Scientist: What is the target, and where does the antibody sit on it?

Colleague: It is the UPF0248 protein CO114_00780 from unclassified Euryarchaeota. The site spans strands, helices and loops, mixing nonpolar side chains with charged ones. All structures and binding effects here are model predictions, so experiments might show something different.

Scientist: The target sequence is: MPTAKEVLNKIKWSKDIKKAEIWYLHRGAPNNTIVISGNDIVSLHHSFMELEGETMIPYHRLLKIFYDGKLVWERR

The starting antibody Fv is: VH: EVQLVQSGAEVKKPGSSVKVSCKASGGTFSRQDHNWVRQAPGQGLEWMGGIISALGKVNYAQKFQGRVTITADESTSTAYMELSSLRSEDTAVYFCARLGGVNSENHGIWGQGTMVTVSS VL: QSVLTQPPSASGTPGLRVTISCSGSSSNLRRALWNWYQHLPGTAPKLLIHSDDDRASGVPDRFSGSKSGTSASLAISGLQSEDEADYYCAAYKISTIYAVFGGGTKLTVL

Structure prediction before any mutation:
Amino acid sequence: MPTAKEVLNKIKWSKDIKKAEIWYLHRGAPNNTIVISGNDIVSLHHSFMELEGETMIPYHRLLKIFYDGKLVWERR
Amino acid sequence: EVQLVQSGAEVKKPGSSVKVSCKASGGTFSRQDHNWVRQAPGQGLEWMGGIISALGKVNYAQKFQGRVTITADESTSTAYMELSSLRSEDTAVYFCARLGGVNSENHGIWGQGTMVTVSS
Amino acid sequence: QSVLTQPPSASGTPGLRVTISCSGSSSNLRRALWNWYQHLPGTAPKLLIHSDDDRASGVPDRFSGSKSGTSASLAISGLQSEDEADYYCAAYKISTIYAVFGGGTKLTVL
């Protein structure tokens, strides 16, 4: 099974990042979950994805990734 | 095929409240965005707010903050918008719509609109 | 917050190309996704373009969208009389559940 990082990199470089939707864990958010568009990603680093405002989300916080409306990765 | 079906037209007096429903059929509900957009006579489209019930997340346009309440009932696949302290300038057609997400199946799905007339 | 500015009107000649602009002034629009809607009175708006430049299902390829920064553009080539309508840009950001519509552009086909 591919990792979240591998799935995100495949979408970014081989598909269309605007069609990605990412759910990640965040304490204090409703249901401890934040959702973003792949278009919110500034850069994909080795251990984390970078969002606007120098926000760094480690890949281990990712819960689900959808591409073009289909679930393509989910944390066990 | 997903449809958004709204409740019927309403005539209201100033100072009262209105609650409009938007029932989704033929698809998923809880992960989808459900937004409320209105159009007053001779005016443009105006976003009022939206909800994604699976995330427990709601947001409102600043203009309506404090007067609008948007909720959802997952068991009936229905979103609601309640606008309080109605004024004559709230006379408009109110639409529910799926505006966002990256899912092509959800783009461009609008309810038929609900006319709300506020008059004394 | 943000305001999307469209020209209030535009006109075009049948068979030719017209472009409708949409510009925002807020930094929080920087990574929003842009949609374009065609709106005829008495009906719900019809989605033409979503995610900046993707045509909605069933929309002719003479409609195209583009984005640069916080500005977006709708182009209609091969203009037809049936294209006479109101056109709205909208920006949507799912991370904040935030949307804003432009003021609309009334397109006349002459």

HC and LC mark the binder's heavy and light chains, each numbered sequentially. What happens in the first trial, LC Ile94 to Ser?

Colleague: The isoleucine rests against target Ile36 and Ser37. Predicted affinity is about the same after the mutation, so it is not kept. Serine only grazes target Ser37 and Asp40, and some HC contacts disappear. LC Ser95 now meets target Asp40, which may compensate.

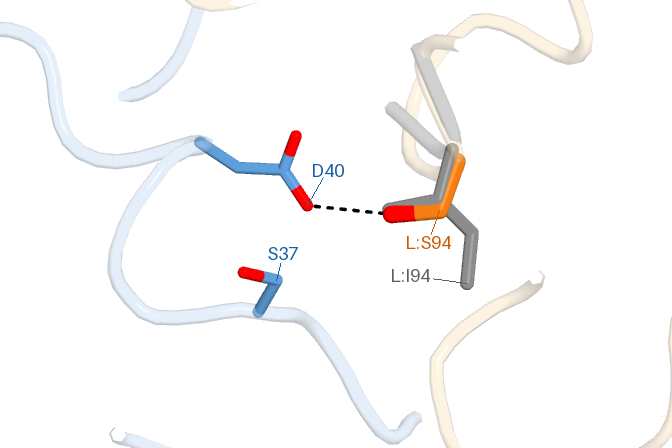
LC Ile94 to Ser, with the old side chain in gray, the new one in orange, and target Ser37 and Asp40 in blue. Each close-up shows one of several predicted models, with close polar atoms joined by dashes; the text follows the consensus of the predictions, so the two can differ.

Scientist: What about LC Asp54 to Ser?

Colleague: The aspartate lies close to target Asp16. The variant comes out ahead in the prediction and becomes the working design. Serine just brushes target Lys19, so the benefit probably comes from removing repulsion between negative charges, although LC Asp53 now sits near target Asp16.

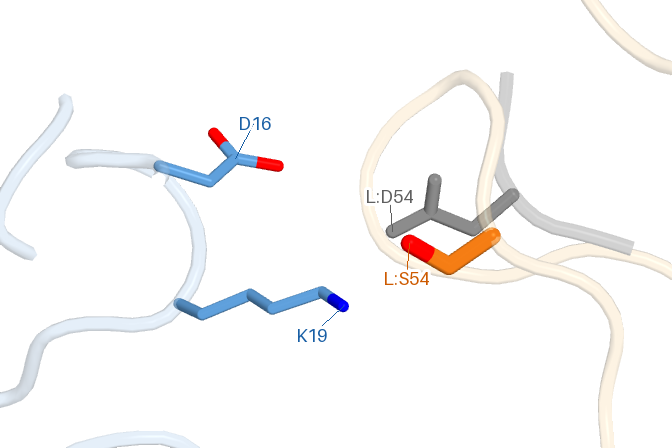
LC Asp54 to Ser, with target Asp16 and Lys19.

Scientist: And LC Arg31 to Asp together with LC Ser95 to Ile?

Colleague: LC Arg31, in CDR-L1, hydrogen-bonds to the backbone of target Asn39 and Ile41 and lies against Asp40, Val42 and Glu52. LC Ser95 touches target Ile36 and hydrogen-bonds to Asp40. Predicted affinity decreases sharply, and the variant cannot be placed reliably. An aspartate among acidic residues is a plausible cause, but so is losing the serine's hydroxyl.

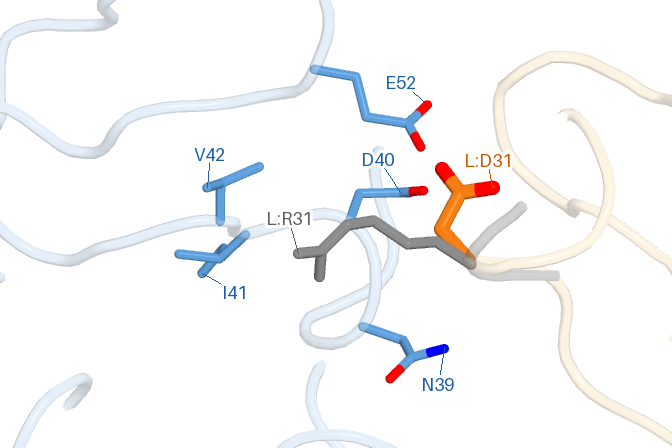
LC Arg31 to Asp, overlaid on the earlier pose, with target Asn39, Asp40 and Glu52.

Scientist: How does HC Ala54 to Phe fare alongside LC Leu33 to Ile?

Colleague: The alanine's backbone hydrogen-bonds to target Asn31, while the leucine touches target Lys18 and Asn39. The pair comes out level in the prediction and is set aside. Those contacts persist, and phenylalanine adds packing against target Trp23, Asn31 and Thr33. The contacts don't explain why this brings no gain.

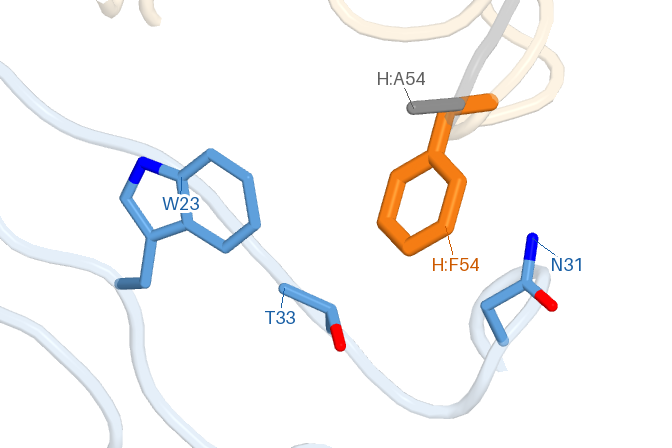
HC Ala54 to Phe, with target Trp23, Asn31 and Thr33.

Scientist: What does LC Arg31 to Phe do?

Colleague: It replaces the side chain that bonds to the backbone of target Asn39 and Ile41. The modelled interface deteriorates, and the pose is too uncertain to read new contacts from. A phenyl ring offers bulk but neither hydrogen-bond donors nor charge, which likely matters here.

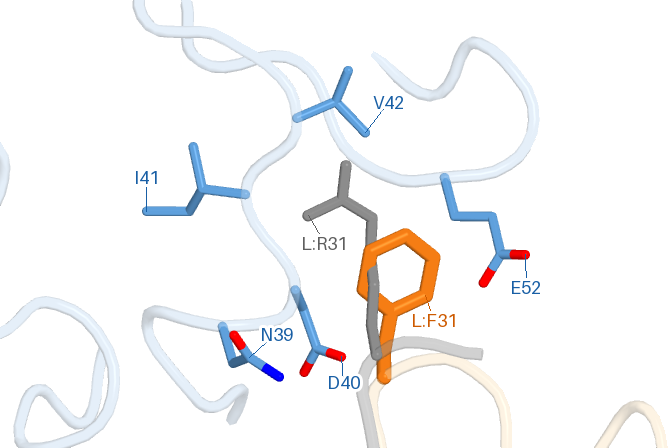
LC Arg31 to Phe, with target Asn39, Ile41 and Glu52.

Scientist: And HC Gly101 to Ile?

Colleague: This CDR-H3 glycine has no lasting contact with the target. Predicted affinity increases greatly, and the mutation joins the working design. Isoleucine settles against target Glu21 and Ser37, while HC Val102 leaves Glu21 and HC Ser104 bonds to the backbone of target Asp68. LC Asp53 also loses its closeness to target Asp16. The branched side chain probably fills empty space and may stiffen the loop.

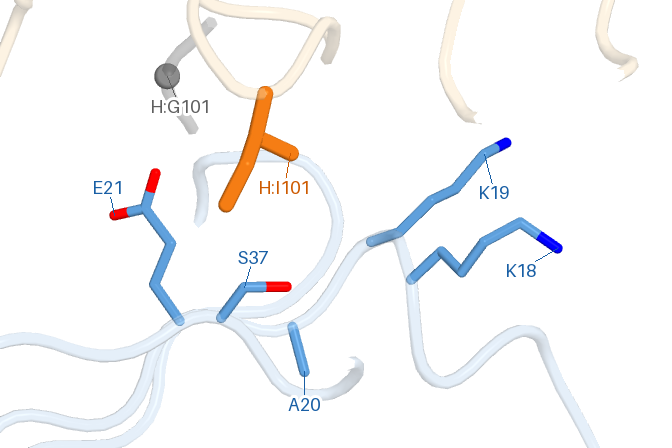
HC Gly101 to Ile, with target Lys18 through Glu21 and Ser37.

Scientist: How about LC Arg31 to His?

Colleague: Arginine still bonds to target Asn39 and Ile41 and leans on Asp40, Val42 and Glu52. Histidine comes out behind in the prediction. It keeps the Asn39 bonds and touches Glu52 but loses the rest, probably because it is shorter and mostly neutral. The salt bridge from HC Arg31 to target Glu21 also goes.

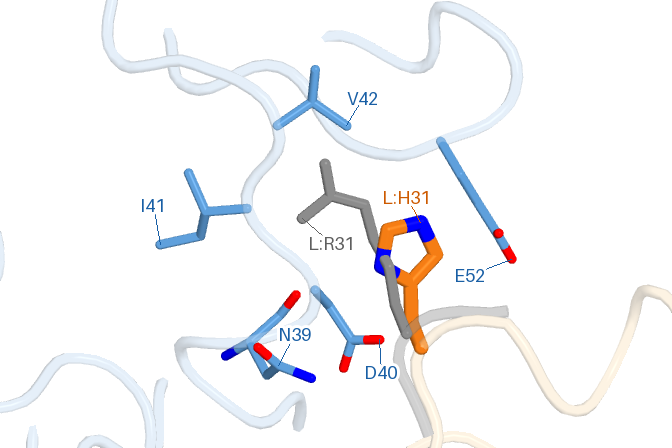
LC Arg31 to His, with target Asn39 through Val42 and Glu52.

Scientist: What follows from HC Asn103 to Glu?

Colleague: The asparagine sits against the target loop at Asp68 and Gly69. The modelled interface improves, so glutamate is carried forward. It hardly reaches Gly69, and changes elsewhere are mixed: HC Ala54 gains contact with target Trp23 and LC Arg30 packs against target Glu52, but HC Arg31 loses its salt bridge and nears the like-charged target Lys64. These contacts offer no clear explanation.

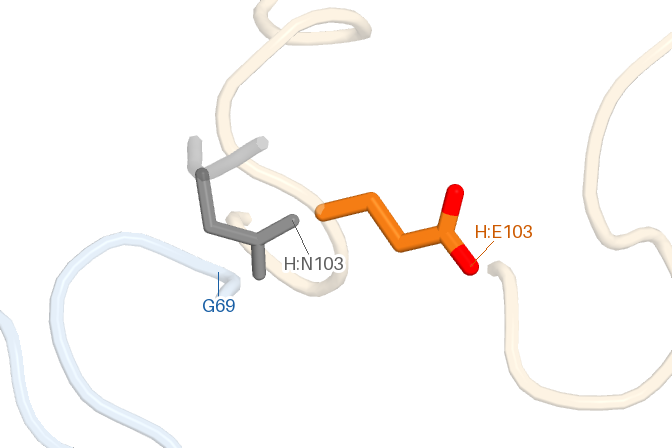
HC Asn103 to Glu, with target Gly69.

Scientist: And LC Arg31 to Gly?

Colleague: In this working design, the arginine adds a salt bridge with target Glu52 to its contacts along Asn39 through Val42. With glycine, predicted affinity decreases. Only the bond from its own backbone to target Asn39 survives, and LC Leu33 and LC Ile94 lose some packing. That suggests the side chain contributes beyond anything the backbone supplies.

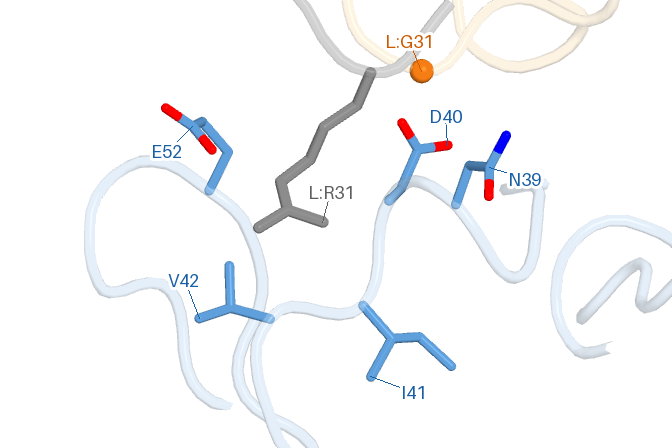
LC Arg31 to Gly, with target Asn39 through Val42 and Glu52.

Scientist: What does LC Arg31 to Phe do in the present working design?

Colleague: The arginine starts with those same contacts, salt bridge included. The variant falls behind in the prediction. Phenylalanine keeps the backbone bond to target Asn39 and rests on Glu52, but that packing apparently cannot replace arginine's polar interactions.

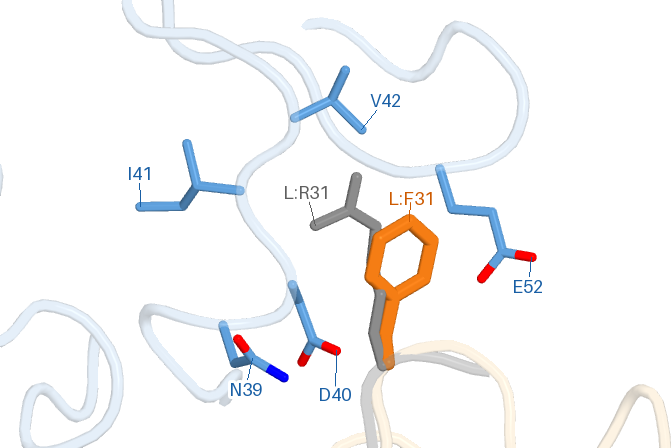
LC Arg31 to Phe, with target Asn39 through Val42 and Glu52.

Scientist: What about HC Leu55 to Lys?

Colleague: This CDR-H2 leucine nestles against Trp23, Thr33 and Val35 on the target's strands. The modelled interface deteriorates badly. The pose shifts, lysine meets target Ile34 instead, and HC Ala54 loses its hold on target Trp23 and Asn31. Burying a charge on a largely nonpolar patch is costly, which likely drives the rearrangement.

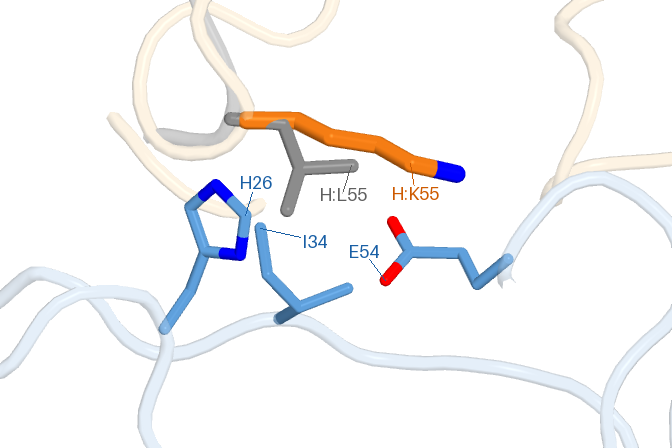
HC Leu55 to Lys, with target His26, Ile34 and Glu54.

Scientist: And LC Arg30 to Tyr with LC Arg31 to Gln?

Colleague: Both arginines form salt bridges with target Glu52, and LC Arg31 also holds the backbone of target Asn39 and Ile41. This pair comes out far behind in the prediction. Tyrosine still touches Glu52, and glutamine keeps the Asn39 bonds and contact with target Asp40, but the salt bridges and the Ile41 bond vanish. Lost positive charge is the likely cause, though neither mutation can be blamed alone.

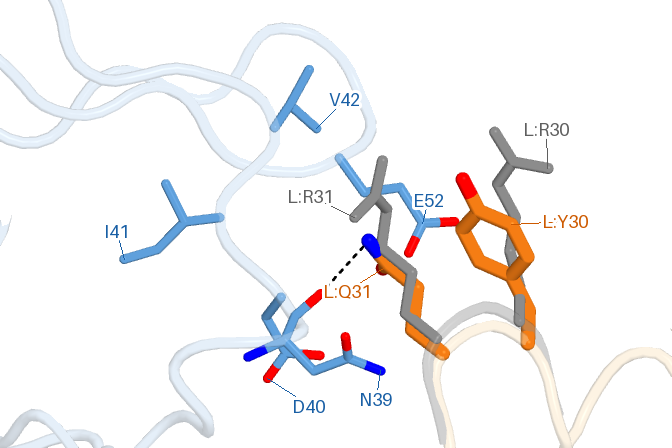
LC Arg30 to Tyr and LC Arg31 to Gln, with target Asn39 through Val42 and Glu52.

Scientist: How do HC Leu55 to Val and LC Ile94 to Leu fare together?

Colleague: HC Leu55 covers target Trp23, Thr33 and Val35, and LC Ile94 covers target Val35, Ile36 and Ser37. Predicted affinity increases, and both mutations enter the working design. Each new residue keeps the same partners. HC Arg31 regains its salt bridge with target Glu21, while LC Arg31 loses its own with target Glu52. A better nonpolar fit is plausible, but the credit cannot be divided.

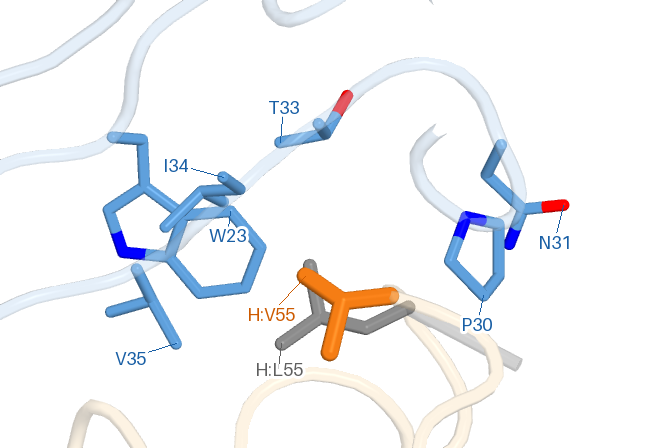
HC Leu55 to Val, with target Trp23, Thr33, Val35 and their neighbours.

Scientist: What happens with LC Leu94 to Arg?

Colleague: The leucine, in CDR-L3, lies along target Val35, Ile36 and Ser37. There is a large decrease in predicted affinity. Arginine keeps Val35 and forms a salt bridge with target Glu21, but HC Ile101 loses Glu21, and HC Ala54 and HC Val55 lose target Trp23. The new charge pair seems to come at the expense of surrounding packing.

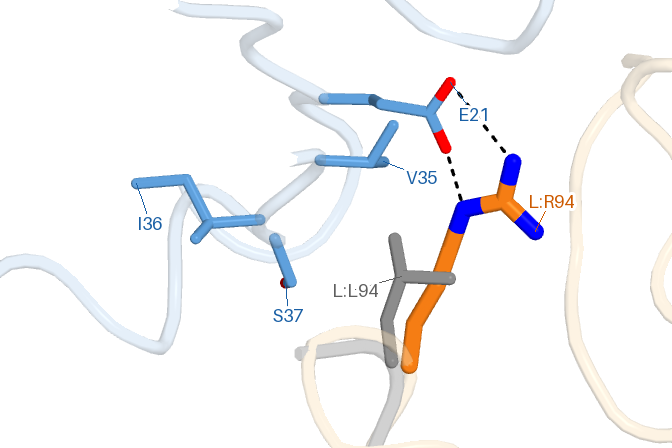
LC Leu94 to Arg, with target Glu21, Val35, Ile36 and Ser37.

Scientist: And LC Arg31 to Glu?

Colleague: Arginine bonds to target Asn39 and Ile41 and touches Asp40, Val42 and Glu52. The modelled interface deteriorates severely. Glutamate retains only the backbone bond to Asn39 and contact with Glu52. Neutral replacements on their own cost less in earlier working designs, so repulsion from the target's acids probably compounds the lost hydrogen bonds.

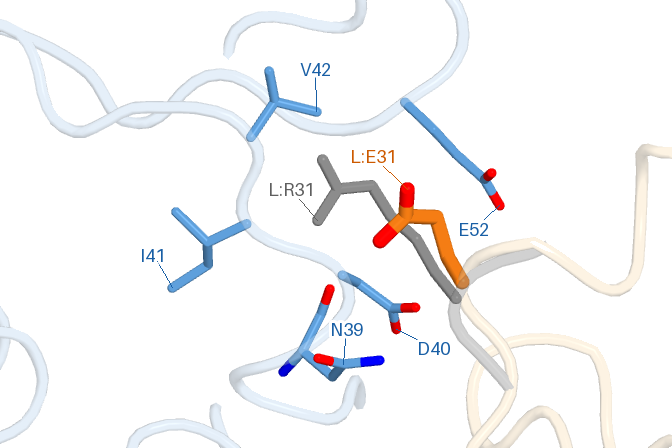
LC Arg31 to Glu, with target Asn39 through Val42 and Glu52.

Scientist: What about HC Asp33 to Leu?

Colleague: This CDR-H1 aspartate makes no consistent contact with the target. The variant comes out behind in the prediction. Leucine makes none either, and new contacts elsewhere, such as LC Ser54 with target Lys19, don't explain the loss. The aspartate might help shape the binder's own loops.

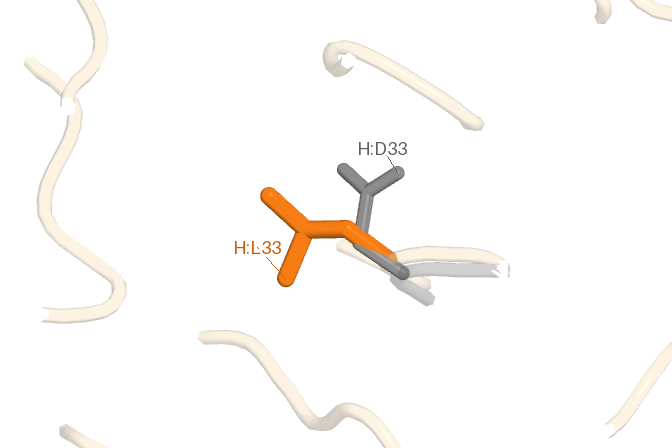
HC Asp33 to Leu, with no target residue close enough to be drawn.

Scientist: Which design is best overall?

Colleague: The one carrying HC Leu55 to Val, HC Gly101 to Ile, HC Asn103 to Glu, LC Asp54 to Ser and LC Ile94 to Leu. It comes out far ahead of the start in the prediction, with a confidently modelled interface.

Its sequence is: VH: EVQLVQSGAEVKKPGSSVKVSCKASGGTFSRQDHNWVRQAPGQGLEWMGGIISAVGKVNYAQKFQGRVTITADESTSTAYMELSSLRSEDTAVYFCARLGIVESENHGIWGQGTMVTVSS VL: QSVLTQPPSASGTPGLRVTISCSGSSSNLRRALWNWYQHLPGTAPKLLIHSDDSRASGVPDRFSGSKSGTSASLAISGLQSEDEADYYCAAYKLSTIYAVFGGGTKLTVL

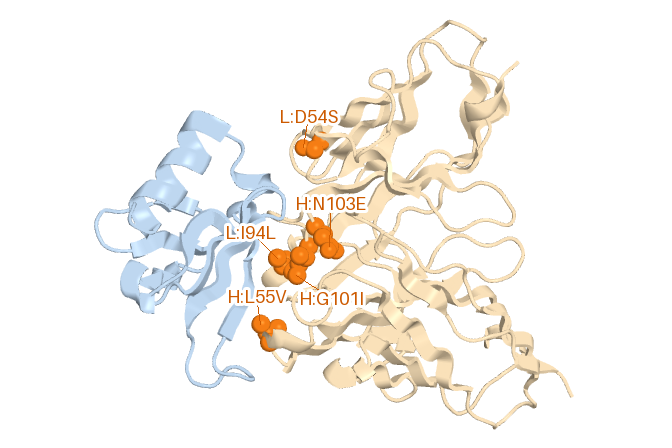
The final complex, with the target in pale blue, the binder in pale orange and the side chains that differ from the start as orange spheres.

Scientist: So what does this target want from a binder?

Colleague: The predictions favor arginine at LC 31, long enough to donate hydrogen bonds to the backbone of target Asn39 and Ile41, and positive beside Asp40 and Glu52. Every replacement tried falls behind. Salt bridges from LC Lys93 to target Glu52, LC Asp53 to target Lys18 and HC Arg31 to target Glu21 accompany it, though no trial mutates those residues.

They also favor aliphatic side chains on the target's strands: isoleucine at HC 101 against target Glu21, and valine at HC 55 paired with leucine at LC 94 around target Trp23 and Val35. Serine is tolerated at LC 94 in the starting design. Near target Asp16, neutral serine is preferred to aspartate at LC 54. HC Glu103 and HC Asp33 are favored for less clear reasons.

The things to avoid are an acid at LC 31 and long, positive side chains at HC 55 or LC 94, where even a new salt bridge is not predicted to repay the lost packing.